Engineer: The target, a UbiC transcription regulator-associated domain-containing protein from Actinomycetes, presents an exposed strand edge beside a mixture of leucines and glutamates. A binder has to satisfy backbone hydrogen bonds, hydrocarbon and charge close together.

The target sequence: MVFIERLRYLGDLPLSLDLTYLVPDIGTEVLGHALESEDVFPLIEQVSGQPLGSASLALEAIPADPHTAATLQLPDGAALLMLERLTSLDDGRPVDLEYIRMRGDRITMRGSLTRSST

The starting nanobody: QVQLVESGGGVVQTGDSLMLSCTVSGHIFSRSSVGWFRQTPRKQREFVAAISAAGRIAIYGNSVKGRFTVSRDNAKNMVYLRMNSLKPEDTAVYFCAVKEGGLLRGLIGGKADYWGQGTQVTVSS

A model of the two together, with the target as the first chain:
């Protein structure tokens, strides 16, 4: 696998430290692109020649390890919102596993639910 | 003139941590990706880690993922390799290398523009 660590910013604020694991055939080609300025999903579609299909998600609250804390300019053990995402091509082939570690002090997830009529 | 100087090598025990530094003199540092490689006497040079010019992208070799981290301080013209949970298999001469132009694939393939002279790391069991 190809292992990519990406530091993402919101303005000047370090927002998330993303660990991306790509299958070797796709990952090798993705490294030929300007990863600081290009999003991973479009690059996967470009280098594979196939659209993405689906992703499965898991969301966890975790404490920051020392590397993640230092990189995000947070105290050791600060709360992170960690999104695990496994993304497949449209043929069902899993190609991308990501651990997106977002600072817990700056992220809000919102949703709404509607009760179904019977 | 571009010079790369590694420091921080030494003899440590299995399980120890060590931090290597690479000082990059010259005007190219802020525009360059920097990589760490290692060489043992009997094997080809192995890619260890690389970091993009702005420091926002890091790539790790399979043998060091989860144990090593790379970082840079552009104000000081320095790149660091933090090595945790060291094993005897990590014993090698460690080199930093620079690729102007920012793309990581060429650097990972060993097509660096400039190389340091290396620093020895020895991990005893």
């Amino acid at each position: 696998m190809v292992f990519i660590e990406r530091l993402r910013y919101l303005g000047d604020l370090p927002l998330s430290l993303d660990l991306t694991y790509l299958v070797p055939d796709i990952g090798t080609e993705v490294l030929g692109h300007a990863l600081e300025s290009e999003d991973v999903f479009p690059l996967i579609e470009q280098v594979s020649g196939q659209p993405l299909g689906s992703a499965s998600l898991a969301l966890e609250a975790i404490p920051a390890d020392p590397h993640t804390a230092a990189t995000l300019q947070l105290p050791d053990g600060a709360a992170l919102l960690m999104l695990e995402r496994l993304t497949s091509l449209d043929d069902g082939r899993p190609v991308d596993l990501e651990y997106i570690r977002m600072r817990g002090d700056r992220i809000t997830m919102r949703g709404s639910l509607t009760r179904s009529s019977t | 003139q571009v010079q790369l100087v590694e420091s921080g090598g030494g003899v440590v025990q299995t399980g120890d941590s060590l931090m290597l530094s690479c000082t990059v003199s010259g005007h190219i540092f802020s525009r360059s990706s920097v990589g760490w490689f290692r060489q043992t006497p009997r094997k080809q040079r192995e890619f260890v880690a690389a970091i993009s010019a702005a420091g926002r992208i890091a790539i790790y070799g399979n043998s060091v993922k989860g144990r090593f981290t790379v970082s840079r301080d552009n104000a000081k013209n320095m790149v660091y390799l933090r090595m945790n949970s060291l094993k005897p298999e990590d014993t090698a001469v460690y080199f930093c290398a620079v690729k102007e132009g920012g793309l990581l694939r060429g650097l990972i393939g060993g097509k660096a523009d400039y190389w340091g002279q290396g620093t020895q790391v020895t991990v005893s069991s």

Analyst: Every structure here, and every verdict on whether binding rises, falls or holds, is computed rather than measured. Numbering is sequential along each chain, not by an antibody scheme. The binder's CDR2 and adjoining framework pair with the target strand from Phe3 to Leu7, while CDR3 lies over target Leu31.

Engineer: In CDR2, Ser52 hydrogen-bonds to target Glu36, and Ala58 pairs backbones with target Glu5. Is Ser52Thr+Ala58Pro a stronger or weaker binder than the start?

Analyst: Far weaker, by prediction, with no reliable pose. Proline lacks an amide hydrogen and plausibly disrupts strand pairing, though its effect isn't isolated.

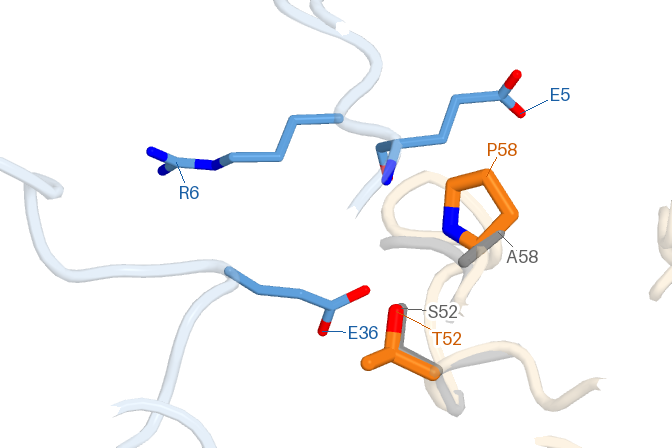
Ser52Thr+Ala58Pro laid onto the earlier pose, with old side chains gray, new ones orange, and target Glu5, Arg6 and Glu36 blue. Only one of the repeated predictions is pictured each time, with dashes for its possible hydrogen bonds; the text follows the consensus of the predictions, so the two can differ.

Engineer: Is Ser52Leu alone, removing that hydroxyl, likely to gain or lose affinity?

Analyst: Likely neither, so the parent sequence stays. Leucine rests against target Glu36, and binder Leu103 shifts from target Ala34 to Gly32. The hydrogen bond appears replaceable.

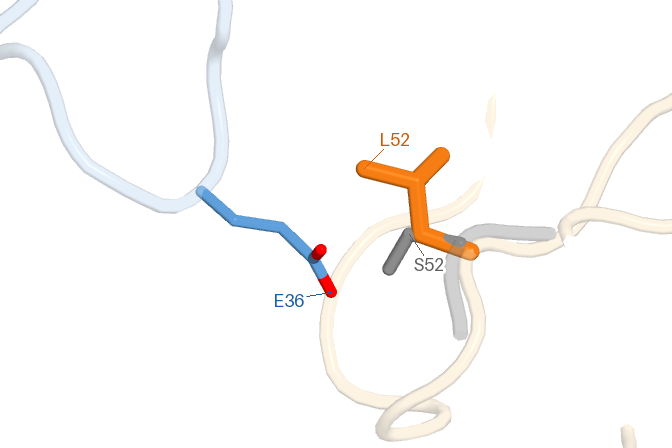
Ser52Leu beside target Glu36.

Engineer: Ala53 grazes target Glu36, while Arg56 pairs with target Leu7 and touches Tyr9 and Glu36. In CDR3, Leu103 meets target Ala34, and Arg105 salt-bridges target Glu29 and contacts Leu31 and Gly32. Is the effect of Ala53Tyr+Arg56Thr+Leu103Asn+Arg105Tyr positive, negative or null?

Analyst: Strongly negative for predicted affinity, and no convincing complex emerges. Losing two arginines near glutamates may contribute.

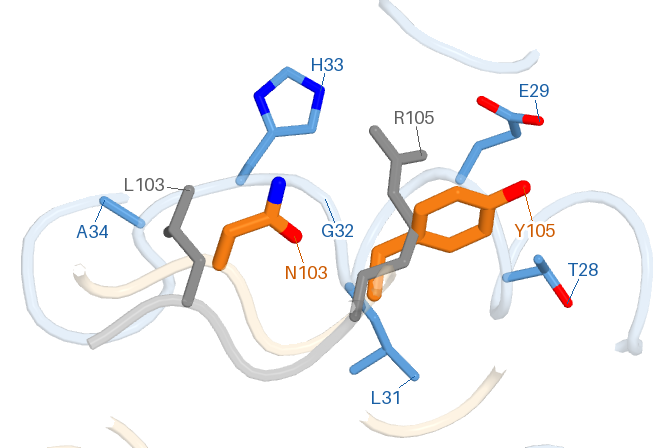
Arg105Tyr+Leu103Asn near target Glu29, Leu31, Gly32 and Ala34.

Engineer: Ala58Thr+Leu103Phe changes the residues at target Glu5 and Ala34. Tighter or looser?

Analyst: Much looser in the prediction. The placement is uncertain, so contacts can't say which larger side chain is responsible.

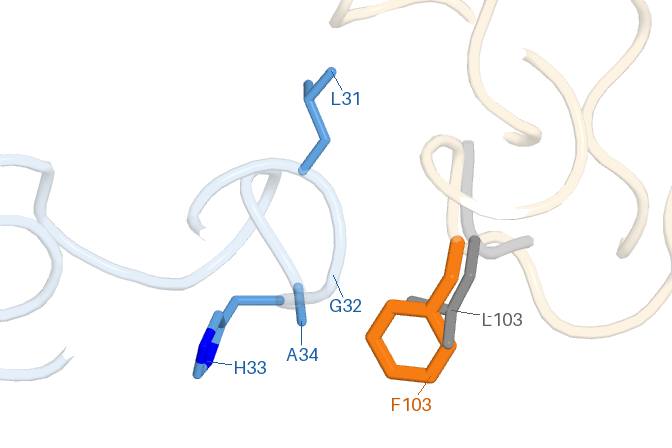
Leu103Phe beside target Leu31 through Ala34.

Engineer: Ala53Gln+Arg56Glu replaces two neighbours of target Glu36. Stronger or weaker?

Analyst: Predicted to be far weaker, without a dependable pose. Reversing a charge beside that carboxylate could cause repulsion.

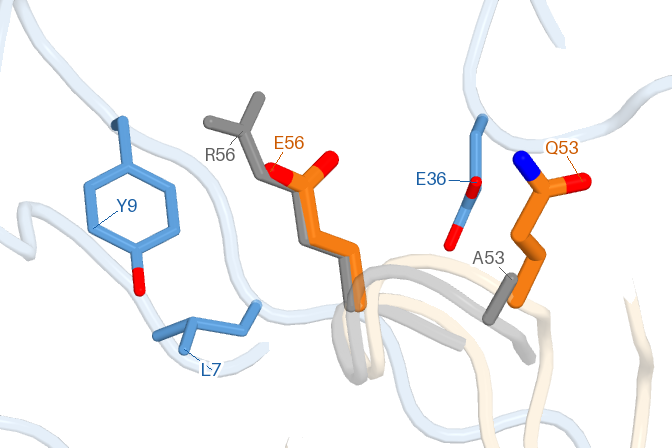
Ala53Gln+Arg56Glu with target Leu7, Tyr9 and Glu36.

Engineer: Leu104 in CDR3 only brushes target Leu31. Should Leu104Phe gain or lose affinity?

Analyst: It is expected to gain, and becomes the parent sequence. Phenylalanine lies against target Leu31 and Leu35, suggesting that the ring spans a hydrophobic patch that leucine scarcely reaches.

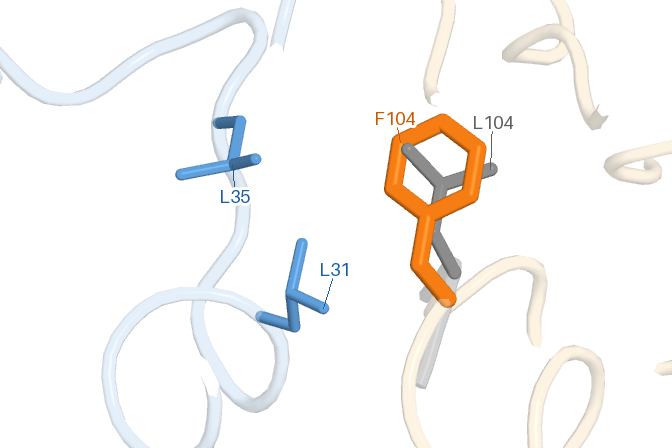
Leu104Phe with target Leu31 and Leu35.

Engineer: Ser52Val+Arg56Lys+Leu103Ile+Phe104Tyr alters that ring and the contacts with target Glu36, Leu7, Tyr9 and Ala34. Positive, negative or null?

Analyst: Heavily negative for computed binding, with no trustworthy pose. A hydroxyl among leucines could be costly, but the other substitutions obscure the cause.

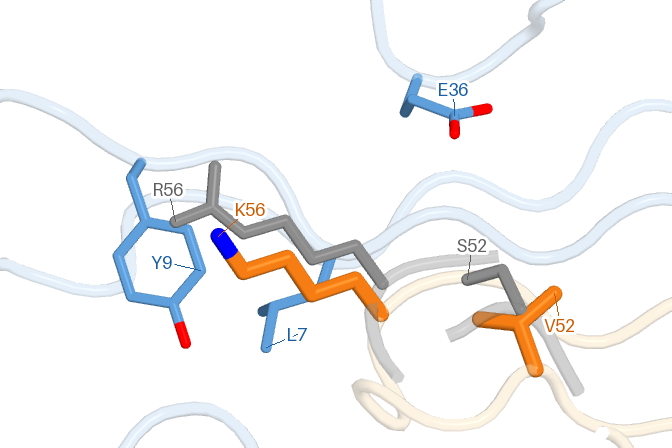
Ser52Val+Arg56Lys near target Leu7, Tyr9 and Glu36.

Engineer: Ala58 holds target Glu5 through its backbone alone. Is Ala58Met tighter or looser?

Analyst: Tighter as modelled, and carried forward. Methionine keeps the backbone bond and also lies along target Glu5, while binder Leu103 picks up target His33. A flexible, unbranched chain probably covers more surface without disturbing the pairing.

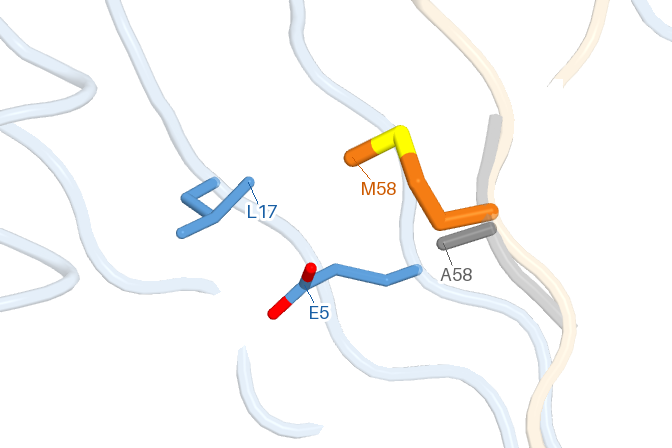
Ala58Met with target Glu5 and Leu17.

Engineer: Ile57 in CDR2 sits against target Arg6, Leu35 and Glu36. Ser52Trp+Ile57Leu+Phe104Ile+Arg105Leu replaces it along with partners of target Glu36, Leu31 and Glu29. Stronger or weaker?

Analyst: Far weaker in the prediction, with no settled placement. Losing the ring and the salt-bridging charge are both plausible causes.

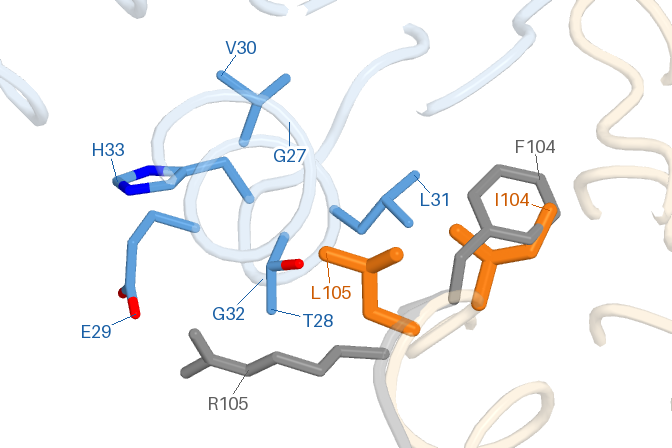
Phe104Ile+Arg105Leu laid onto the earlier pose, near target Glu29, Leu31 and Gly32.

Engineer: Arg105 bridges to target Glu29, and Ile108 in CDR3 now just skims target Leu31. Does Arg105Lys+Ile108Val gain or lose affinity?

Analyst: A gain is predicted, making this the parent sequence. Lysine keeps the salt bridge, the backbone bond to target Leu31 and the packing, while valine remains marginal. These unchanged contacts don't explain the improvement.

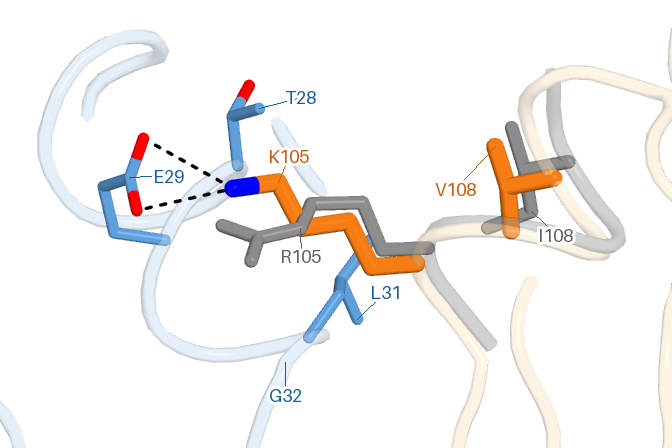
Arg105Lys+Ile108Val with target Thr28, Glu29, Leu31 and Gly32.

Engineer: Leu103 now covers target Gly32, His33 and Ala34, while binder Gly106 has no lasting contact. What is the effect of Leu103Asn+Gly106Pro?

Analyst: About null for predicted affinity, so it isn't kept. Asparagine touches only target Gly32, and proline makes no steady contact. Leucine's wider coverage seems dispensable, unless proline compensates.

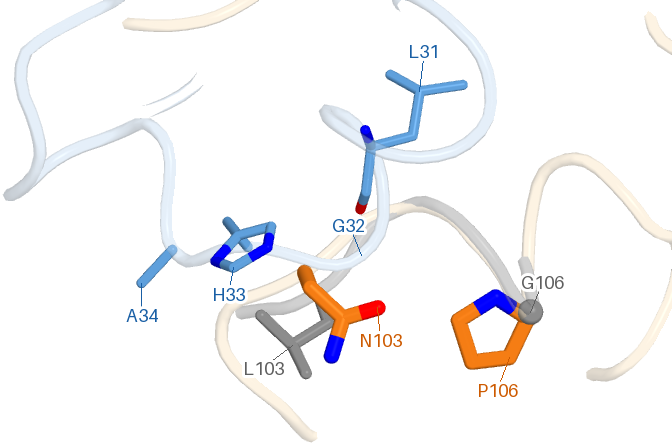
Leu103Asn+Gly106Pro beside target Leu31 through Ala34.

Engineer: Ser52 still bonds to target Glu36, and Arg56 meets target Leu7 and Tyr9. Is Ser52Asn+Arg56Leu tighter or looser?

Analyst: Looser, as computed. Both positions keep their hydrogen bonds and leucine packs against target Leu7 and Tyr9, but position 52 stops packing against target Glu36, and framework Lys65 loses its bond to target Tyr21. Removing positive charge near that glutamate may matter.

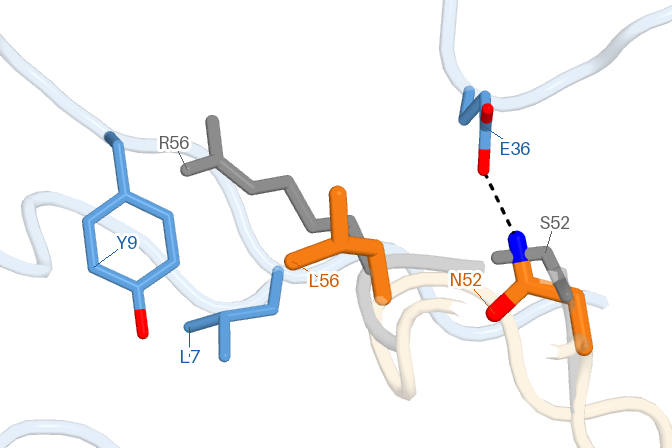
Ser52Asn+Arg56Leu with target Leu7, Tyr9 and Glu36.

Engineer: Ile57 and Phe104 both touch target Leu35, and Phe104 now also pairs backbones with target Leu31. Is Ile57Val+Phe104Val stronger or weaker?

Analyst: Much weaker, the prediction says. Val57 keeps its partners, but Val104 hardly reaches target Leu31 and loses Leu35. Binder Lys105 and Lys65 lose hydrogen bonds, and Leu103 leaves target His33. The ring may therefore help seat the whole loop.

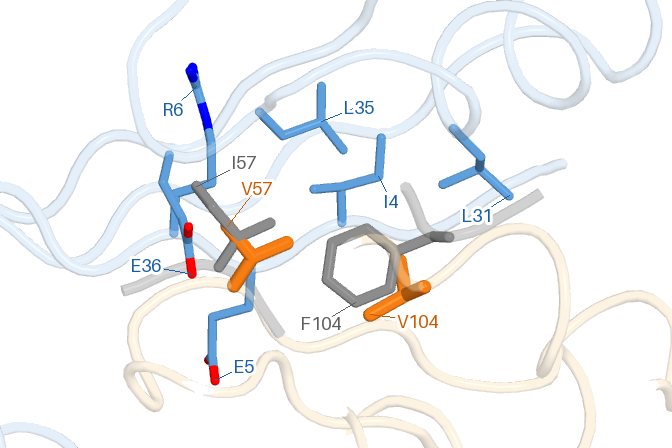
Ile57Val+Phe104Val among target Arg6, Leu31, Leu35 and Glu36.

Engineer: Ile59 in CDR2 contacts target Ile4 and Leu31. Ala53Glu+Ile59Phe+Phe104Glu+Lys105Trp also changes residues facing target Glu36, Leu35 and Glu29. Gain or loss?

Analyst: A large expected loss, with no credible pose. Added carboxylates probably suit neither leucines nor glutamates, and the new rings may crowd the interface.

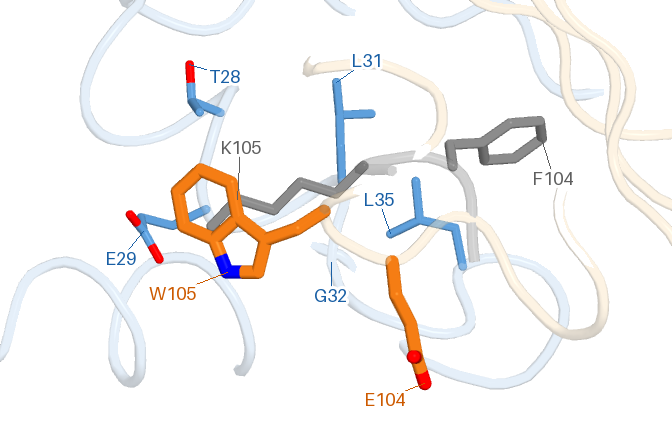
Phe104Glu+Lys105Trp near target Glu29, Leu31 and Leu35.

Engineer: Ser52Thr+Arg56Gln+Ile57Leu+Leu103Ile changes partners of target Glu36, Tyr9, Arg6 and His33, respectively. Positive, negative or null?

Analyst: Strongly negative for modelled affinity. CDR2 keeps its contacts, and Leu57 adds target Ile4, but Ile103 loses steady contact and Phe104 leaves target Leu35. A less well seated CDR3 may be the cost.

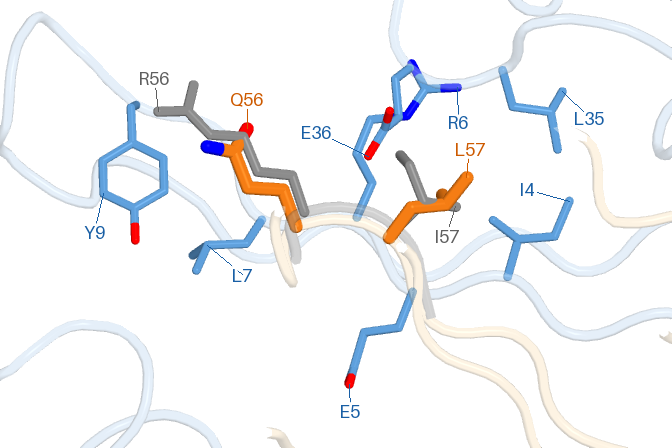
Arg56Gln+Ile57Leu with target Ile4, Arg6, Tyr9, Leu35 and Glu36.

Engineer: Ala53 scarcely meets target Glu36, Leu103 covers target Gly32 to Ala34, and CDR3's Gly102 and Gly106 have no stable partners. Is Ala53Ser+Gly102Asp+Leu103Asn+Gly106Pro tighter or looser?

Analyst: Predicted tighter, and kept. Ser53 and Pro106 make no steady contact, Asn103 touches target Gly32, and Asp102 sits near the like charge of target Glu36. That glutamate leaves binder Ser52 and forms a salt bridge with binder Arg56, which may outweigh the repulsion. Since Leu103Asn+Gly106Pro alone is neutral, Ser53 or Asp102 probably contributes, perhaps indirectly.

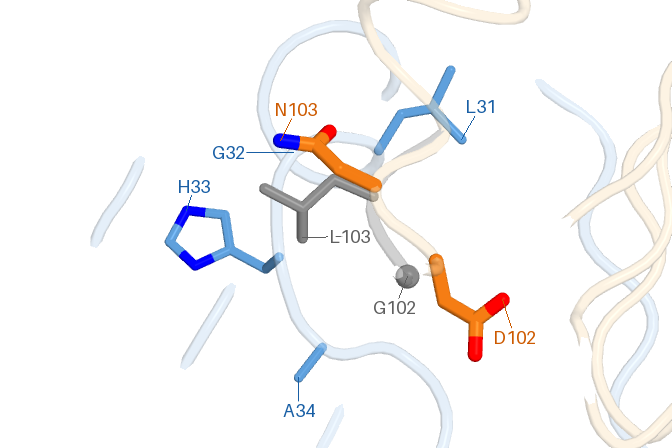
Gly102Asp+Leu103Asn beside target Leu31 through Ala34.

Engineer: Which design is best overall?

Analyst: The one carrying Ala53Ser+Ala58Met+Gly102Asp+Leu103Asn+Leu104Phe+Arg105Lys+Gly106Pro+Ile108Val. It is predicted to bind far better than the start, with a confidently modelled interface.

Its sequence: QVQLVESGGGVVQTGDSLMLSCTVSGHIFSRSSVGWFRQTPRKQREFVAAISSAGRIMIYGNSVKGRFTVSRDNAKNMVYLRMNSLKPEDTAVYFCAVKEGDNFKPLVGGKADYWGQGTQVTVSS

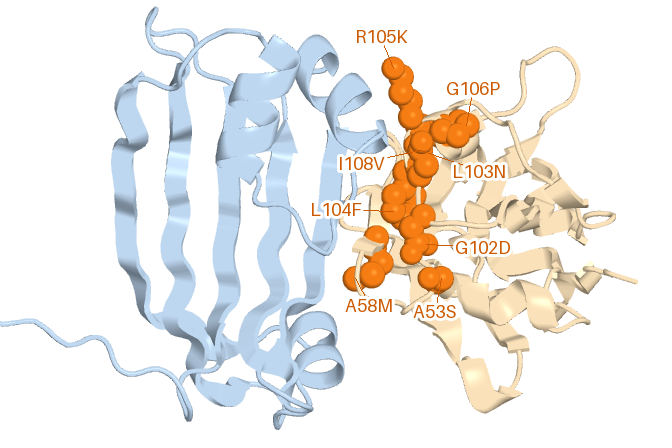
The final complex, with the target pale blue, the binder pale orange and side chains that differ from the start as orange spheres.

Engineer: What does this target want from a binder?

Analyst: The predictions favor backbone pairing from binder positions 56, 58 and 60 to target Leu7, Glu5 and Phe3. Along that strand they favor arginine at 56 near target Glu36 and methionine at 58, with the isoleucines at 57 and 59 retained. In CDR3 they favor phenylalanine at 104 across target Leu31 and Leu35, and a positive side chain at 105 for target Glu29. Only Met58 and Phe104 are shown to help individually, and positions 52 and 103 tolerate some change.

The predictions disfavor variants with proline or threonine at 58, a small or polar residue at 104, or no positive charge at 56 or 105, although each of those warnings rests on combined substitutions.